Q: The target is an FHA domain-containing protein from Streptomyces: MPERAVGVETPYAGRASFHRCVYGPYLIAMNTTDDRRYTLTTKGFGASTNLVNGARVGANARLRVEPGTIVVLRGR

The starting binder is a nanobody, with both chains numbered sequentially: QLQLVESGGGLVQAGGSLRLSCTASGSTLFMGWFRQGPGKEREFVAYILVIVSGTYYADSVKGRFTISRDNAKNTLYLQMNSLKSEDTAVYYCAAVSRGGSTRFVWGKGTRVTVSS

Predicted starting complex, target first:
């Protein structure tokens, strides 16, 4: 059974504009704001490849997720 | 650049159904629906991660809404059943191109009004 997508609120309490979910070997993070940056950590997910741009991502990486952008990682 | 055209919004009584459509002008990695109700922030409704055909739903619509995609037409659908007044919102199509950009492209929105 795939994990469902959930909104993840960061310390910005009161706004559910950053969504993180794990689906099988994929980690997806979406920032739907116009003006806020969020950080995605890969701790607990492992090493991965960014499917949008092909970049390799370490097991304990911190990725900035810019306003209006998505990150999609495939576990290695 | 990627363009999105939505349709299917309208006025419907509670308990009713509507189907929204969104056609993309090019190949996508991600397509989804978001909505913004009166006086509320934009919220996630459902999306498809196209490359793996994974579908995801907000808890508030799970079991009532079904997202699907016609790959040949580059068209995303949202079947909305058992509509409630709380579903009243402008529904936006959002997509990410396969072309290496991480930015969402947004449609102009289609209004859904659910009357009691």
């Amino acid at each position: 059974m795939p994990e469902r997508a959930v909104g993840v609120e960061t310390p910005y309490a009161g706004r559910a504009s950053f969504h993180r979910c794990v689906y099988g070997p994929y980690l997806i993070a979406m920032n739907t704001t116009d003006d806020r940056r969020y950080t995605l950590t890969t701790k607990g997910f492992g090493a991965s490849t960014n499917l949008v741009n092909g970049a390799r991502v370490g097991a304990n990486a911190r990725l900035r997720v810019e306003p209006g952008t998505i990150v999609v990682l495939r576990g290695r | 650049q990627l363009q999105l055209v939505e349709s299917g919004g309208g006025l419907v009584q509670a308990g009713g159904s509507l189907r929204l459509s969104c056609t993309a002008s090019g190949s996508t990695l991600f397509m989804g629906w978001f909505r913004q109700g009166p006086g509320k922030e934009r919220e996630f409704v459902a999306y498809i991660l196209v490359i793996v055909s994974g579908t995801y739903y907000a808890d508030s619509v799970k079991g009532r809404f079904t997202i699907s995609r016609d790959n040949a037409k580059n068209t995303l659908y949202l079947q909305m059943n058992s509509l409630k007044s709380e579903d009243t919102a402008v529904y936006y199509c959002a997509a990410v191109s396969r072309g290496g950009s991480t930015r969402f492209v947004w449609g102009k929105g289609t209004r859904v009004t659910v009357s009691s």

A: Every structure and outcome here is a computed prediction, not a laboratory measurement.

Q: Binder L29 rests against target V72, and binder F30 against target M30 and I70. Does L29->Y/F30->P sacrifice predicted binding strength?

A: Yes, a great deal, and no reliable pose emerges. Proline may remove aromatic packing and distort the backbone, though the tyrosine could also contribute.

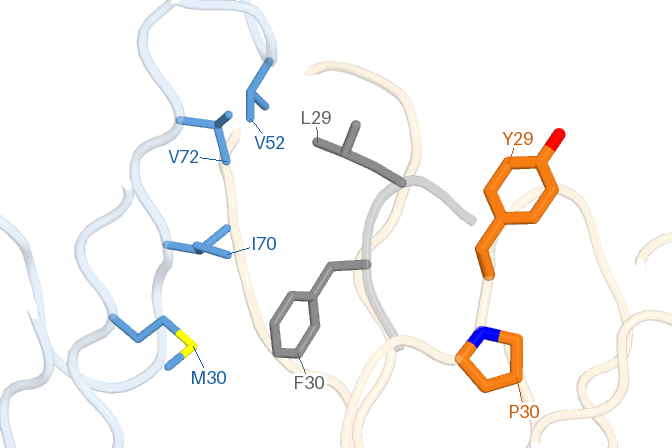
L29->Y/F30->P overlaid on the starting pose, with old side chains gray, new ones orange, and target M30, I70 and V72 blue. Dashes in these pictures mark polar contacts in a single prediction; the description keeps to bonds found in a majority of the models.

Q: Binder Y47 contacts target M30. Binder T102 meets target V52 and T69 and forms a backbone hydrogen bond with I70, while binder R103 grazes target P67, G68 and T69. Does Y47->S/T102->I/R103->H reduce predicted binding?

A: Yes, it reduces it. The new contacts are uncertain, but serine may be too small to cover target M30.

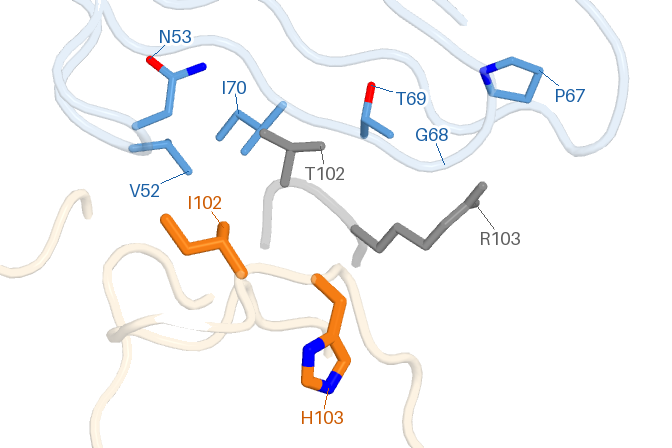
T102->I/R103->H overlaid on the starting pose near target V52, T69 and I70.

Q: Binder F104 lies against target M30, T32, G68, T69 and I70, with a backbone hydrogen bond to G68. Binder I51 only brushes target L51. Is I51->L/R103->L/F104->T expected to make the binder stickier?

A: No, far less sticky, with no dependable pose. Threonine probably cannot fill the space the phenyl ring occupies.

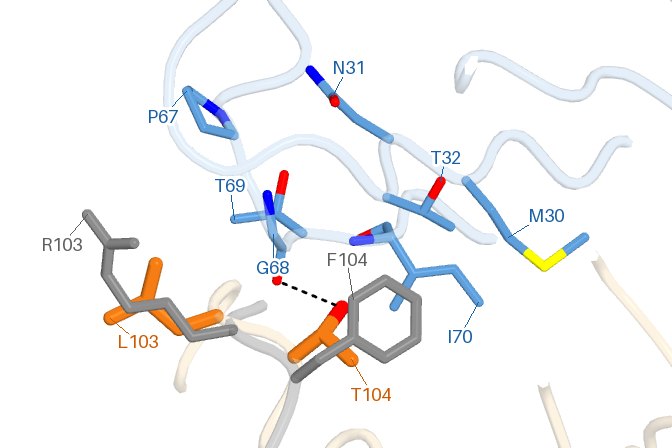
R103->L/F104->T beside target M30, T32 and G68.

Q: Binder T102 and R103 both border target T69. Does T102->D/R103->D sacrifice modelled strength?

A: Yes, heavily. The contacts are unresolved, but two carboxylates may be costly to bury where the backbones pair.

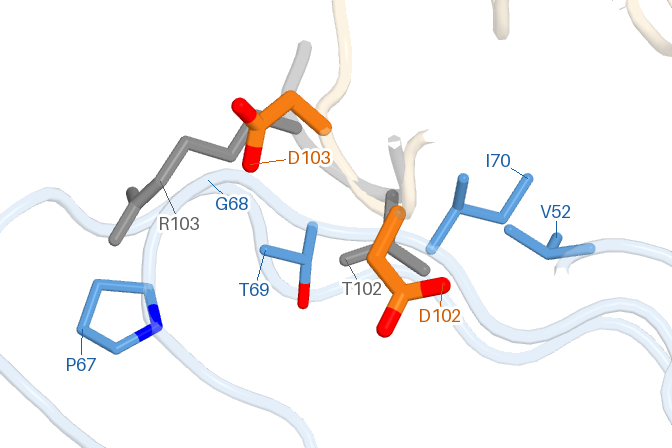
T102->D/R103->D beside target V52, T69 and I70.

Q: Binder L49 touches target I28 and V72, and binder F104 covers target M30. Does L49->I/R103->Y/F104->Y reduce computed binding?

A: Yes, binding falls and the pose is uncertain. A differently branched side chain or an added hydroxyl might disturb close packing.

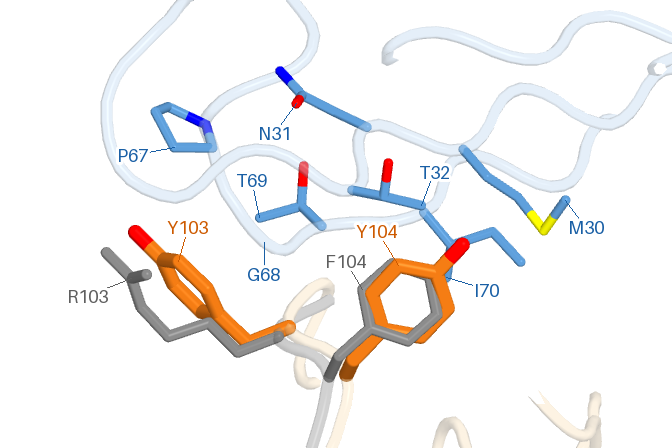
R103->Y/F104->Y near target M30, G68 and T69.

Q: Binder V96 sits against target I70. Is V96->I/R103->N predicted to make the binder stickier?

A: No, less sticky. Without a trustworthy pose, crowding by the larger isoleucine is only a possibility.

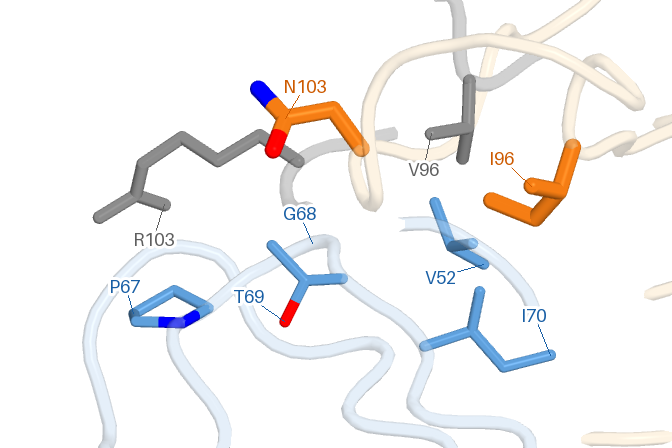
V96->I/R103->N near target V52, T69 and I70.

Q: Binder Y47 and L49 together cover target M30, I28 and V72. Does Y47->T/L49->Y/R103->K sacrifice predicted strength?

A: Yes, strength is lost, and placement is unclear. Shrinking one side chain while enlarging the other may spoil the fit to this hydrophobic patch.

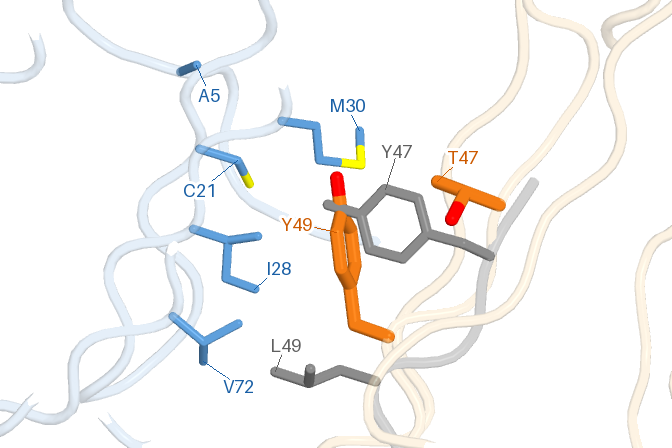
Y47->T/L49->Y beside target I28, M30 and V72.

Q: Binder Y56 contacts target A5, C21 and Y23, while binder F30 and T102 engage target I70. Does F30->R/Y56->F/T102->E reduce modelled binding?

A: Yes, sharply. No convincing pose appears, perhaps because two new charges face largely nonpolar surface.

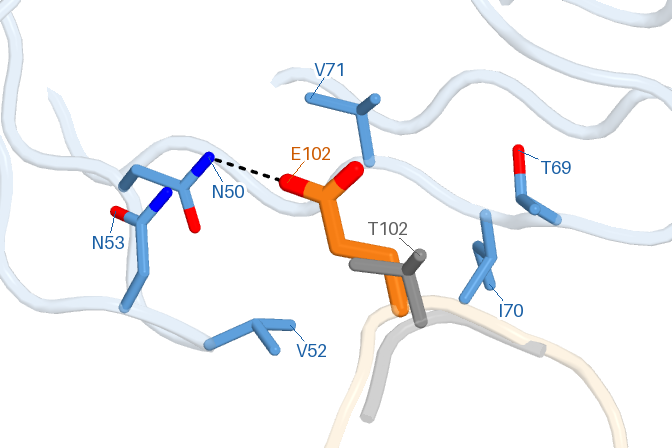
T102->E among target V52, N53, T69 and I70.

Q: Binder V96 and F104 both lean on target I70. Is V96->P/R103->S/F104->N expected to make the binder stickier?

A: No, much less sticky, and its position is unresolved. Asparagine likely forfeits hydrophobic packing, and proline may bend the base of the binder's loop.

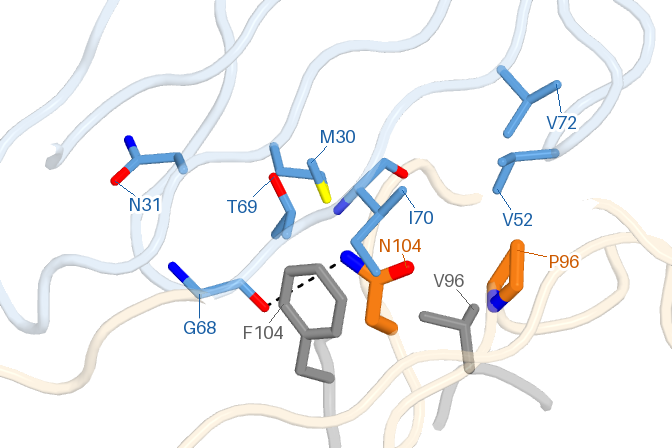
V96->P/F104->N near target M30, G68 and I70.

Q: Binder Y56 lies against target A5, C21 and Y23. Does Y56->W/R103->Y sacrifice computed strength?

A: Yes, it does. The new contacts cannot be assigned, though tryptophan may be too bulky here.

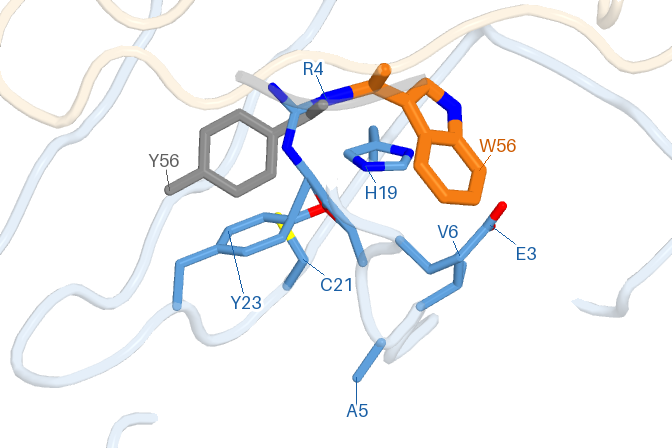
Y56->W beside target A5, C21 and Y23.

Q: Binder T102 pairs its backbone with target I70, while binder R103 makes only glancing contact. Does T102->D/R103->A reduce predicted binding?

A: Yes, binding drops, with no settled pose. The loss is milder than with T102->D/R103->D, suggesting that aspartate at binder position 103 adds its own penalty.

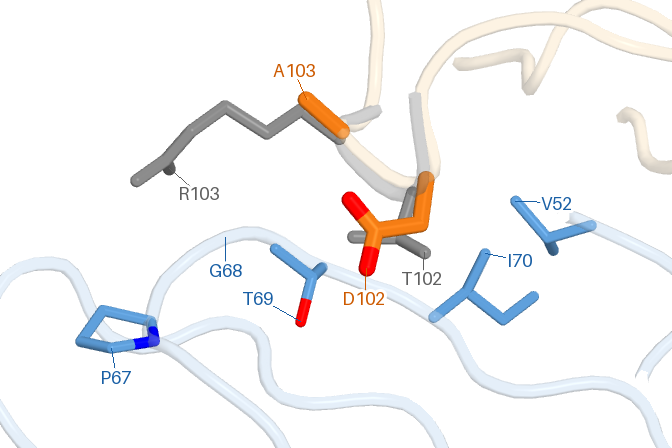
T102->D/R103->A near target V52, T69 and I70.

Q: Binder V96 and F104 share target I70 as a partner. Is V96->A/R103->S/F104->L predicted to make the binder stickier?

A: No, less sticky. The pose is doubtful, but smaller hydrophobic side chains may leave gaps.

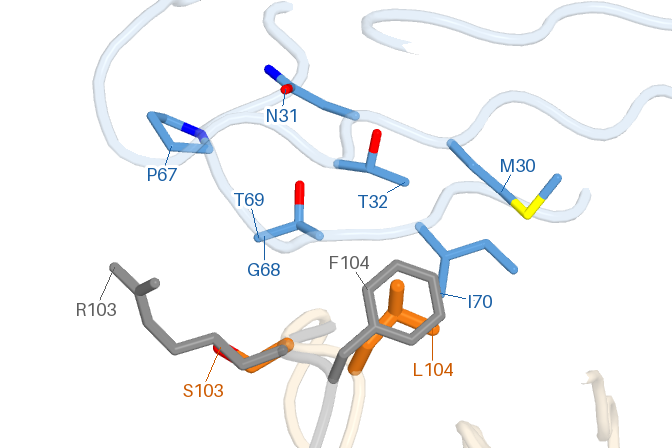
R103->S/F104->L beside target M30, G68 and I70.

Q: Binder G54 scarcely reaches target Y23, binder Y56 covers target A5, C21 and Y23, and binder R103 skims target P67 through T69. Does G54->V/Y56->V/R103->Y sacrifice modelled strength?

A: No, strength improves greatly, and this design becomes the current lead. Binder V54 packs against target Y23 and Y26, binder V56 keeps only target Y23, and binder Y103 settles on target T69. Elsewhere, binder Y47 gains a hydrogen bond to target H19 and contact with I28, and binder I51 closes onto target L51.

Valine plausibly supplies nonpolar surface that glycine lacks, but no mutation is isolated. R103->Y also appears in two losing designs, so it does not guarantee a gain.

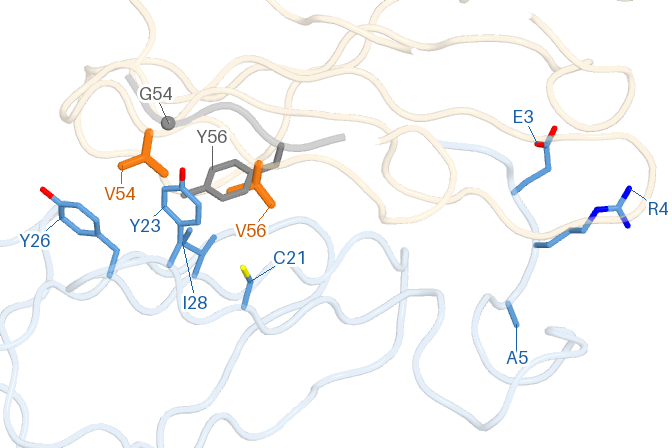
G54->V/Y56->V beside target C21, Y23 and Y26.

Q: In this lead, binder L49 contacts target I28 and V72, and binder Y103 contacts target T69. Does L49->R/Y103->F reduce computed binding?

A: Yes, severely, leaving no credible pose. Arginine's charge probably suits the hydrophobic patch poorly, although the lost hydroxyl may matter too.

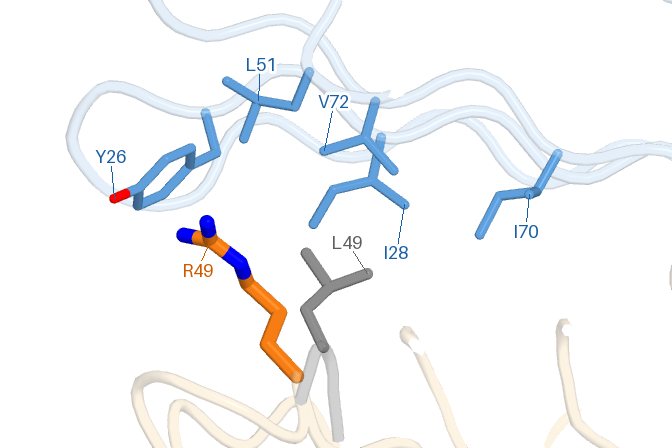
L49->R overlaid on the lead's pose near target Y26, I28 and V72.

Q: Binder I51 rests on target L51, and binder V54 on target Y23 and Y26. Is I51->E/V54->F expected to make the binder stickier?

A: Yes, stickier, and both mutations carry into the current lead. Binder E51 forms a salt bridge with target R74, and both hydrogen-bonds to and packs against target Y26. Binder F54 reaches target C21, Y23 and I28. Binder L29 also picks up target L51 and V72, and binder E41 forms a salt bridge with target R36. Charge pairing and broader aromatic packing may both help, but their shares cannot be separated.

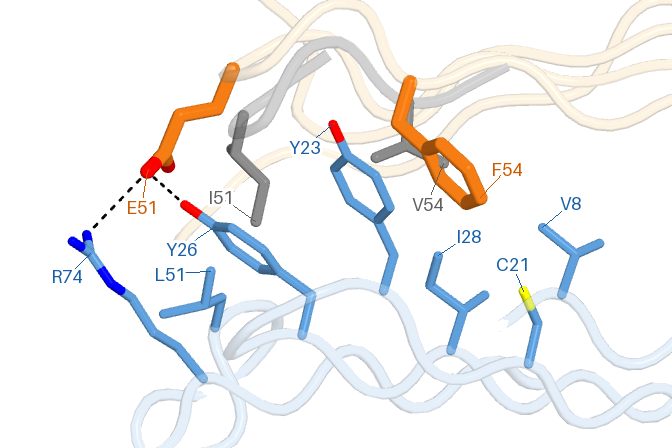
I51->E/V54->F near target C21, Y23, Y26 and R74, with the previous binder overlaid on the new pose.

Q: Binder L29 now touches target L51, V52 and V72, binder F54 covers target C21, Y23 and I28, and binder Y103 meets target T69. Does L29->I/F54->Y/Y103->D sacrifice predicted strength?

A: Yes, by a wide margin. The contacts are uncertain, but the new hydroxyl may be buried without a partner, and aspartate may again be unwelcome beside target T69.

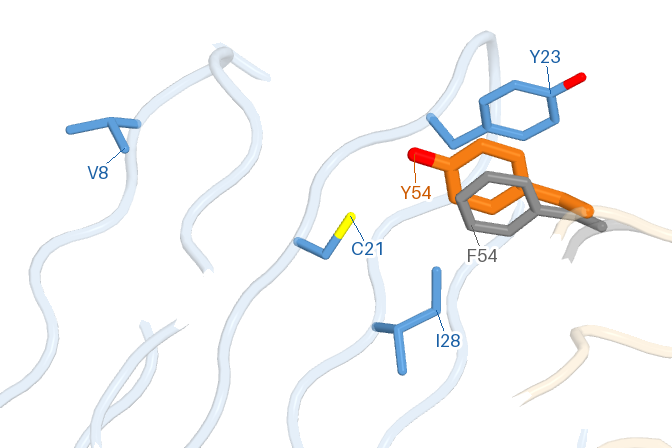
F54->Y among target V8, C21, Y23 and I28.

Q: With binder F54 and Y103 placed as before, binder F104 contacts target M30 and G68 through I70. Does F54->Y/Y103->I/F104->V reduce modelled binding?

A: Yes, greatly, and no reliable pose remains. Removing two neighboring rings probably costs packing. F54->Y is shared with the previous design, but is never tested alone.

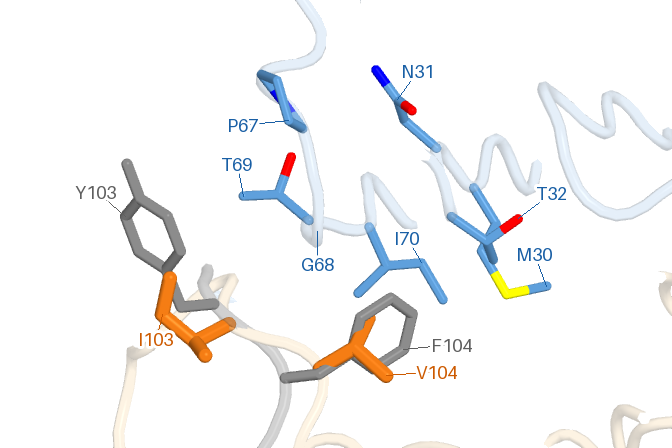
Y103->I/F104->V near target M30, T69 and I70.

Q: Which design is best overall?

A: The one carrying I51->E/G54->F/Y56->V/R103->Y. It is predicted to bind far better than the start, with moderate confidence in its interface: QLQLVESGGGLVQAGGSLRLSCTASGSTLFMGWFRQGPGKEREFVAYILVEVSFTVYADSVKGRFTISRDNAKNTLYLQMNSLKSEDTAVYYCAAVSRGGSTYFVWGKGTRVTVSS

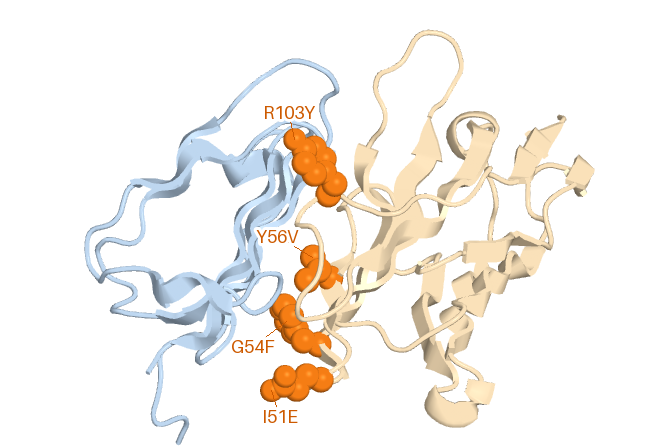
The final complex, with the target pale blue, the binder pale orange, and the I51->E/G54->F/Y56->V/R103->Y side chains as orange spheres.

Q: What does this target want from a binder?

A: The predictions favor hydrophobic cover for the target's strands. Binder F30, Y47 and F104 surround target M30 with rings, binder L29 and V96 supply aliphatic packing at target V72 and I70, and binder F54 spans target C21, Y23 and I28. Leucine suits binder position 49, while valine at 56 and tyrosine at 103 work in combination with the other changes.

They also favor polar groups with partners. Binder E51 meets target Y26 and R74, and backbone hydrogen bonds join binder G99 and G100 to target V52, binder T102 to target I70, and binder F104 to target G68.

They disfavor designs with charges at binder positions 30, 49 or 102, aspartate at 103, proline at 30 or 96, tyrosine at 54, or a smaller side chain at 104. Because the mutations come in groups, these preferences remain inferences.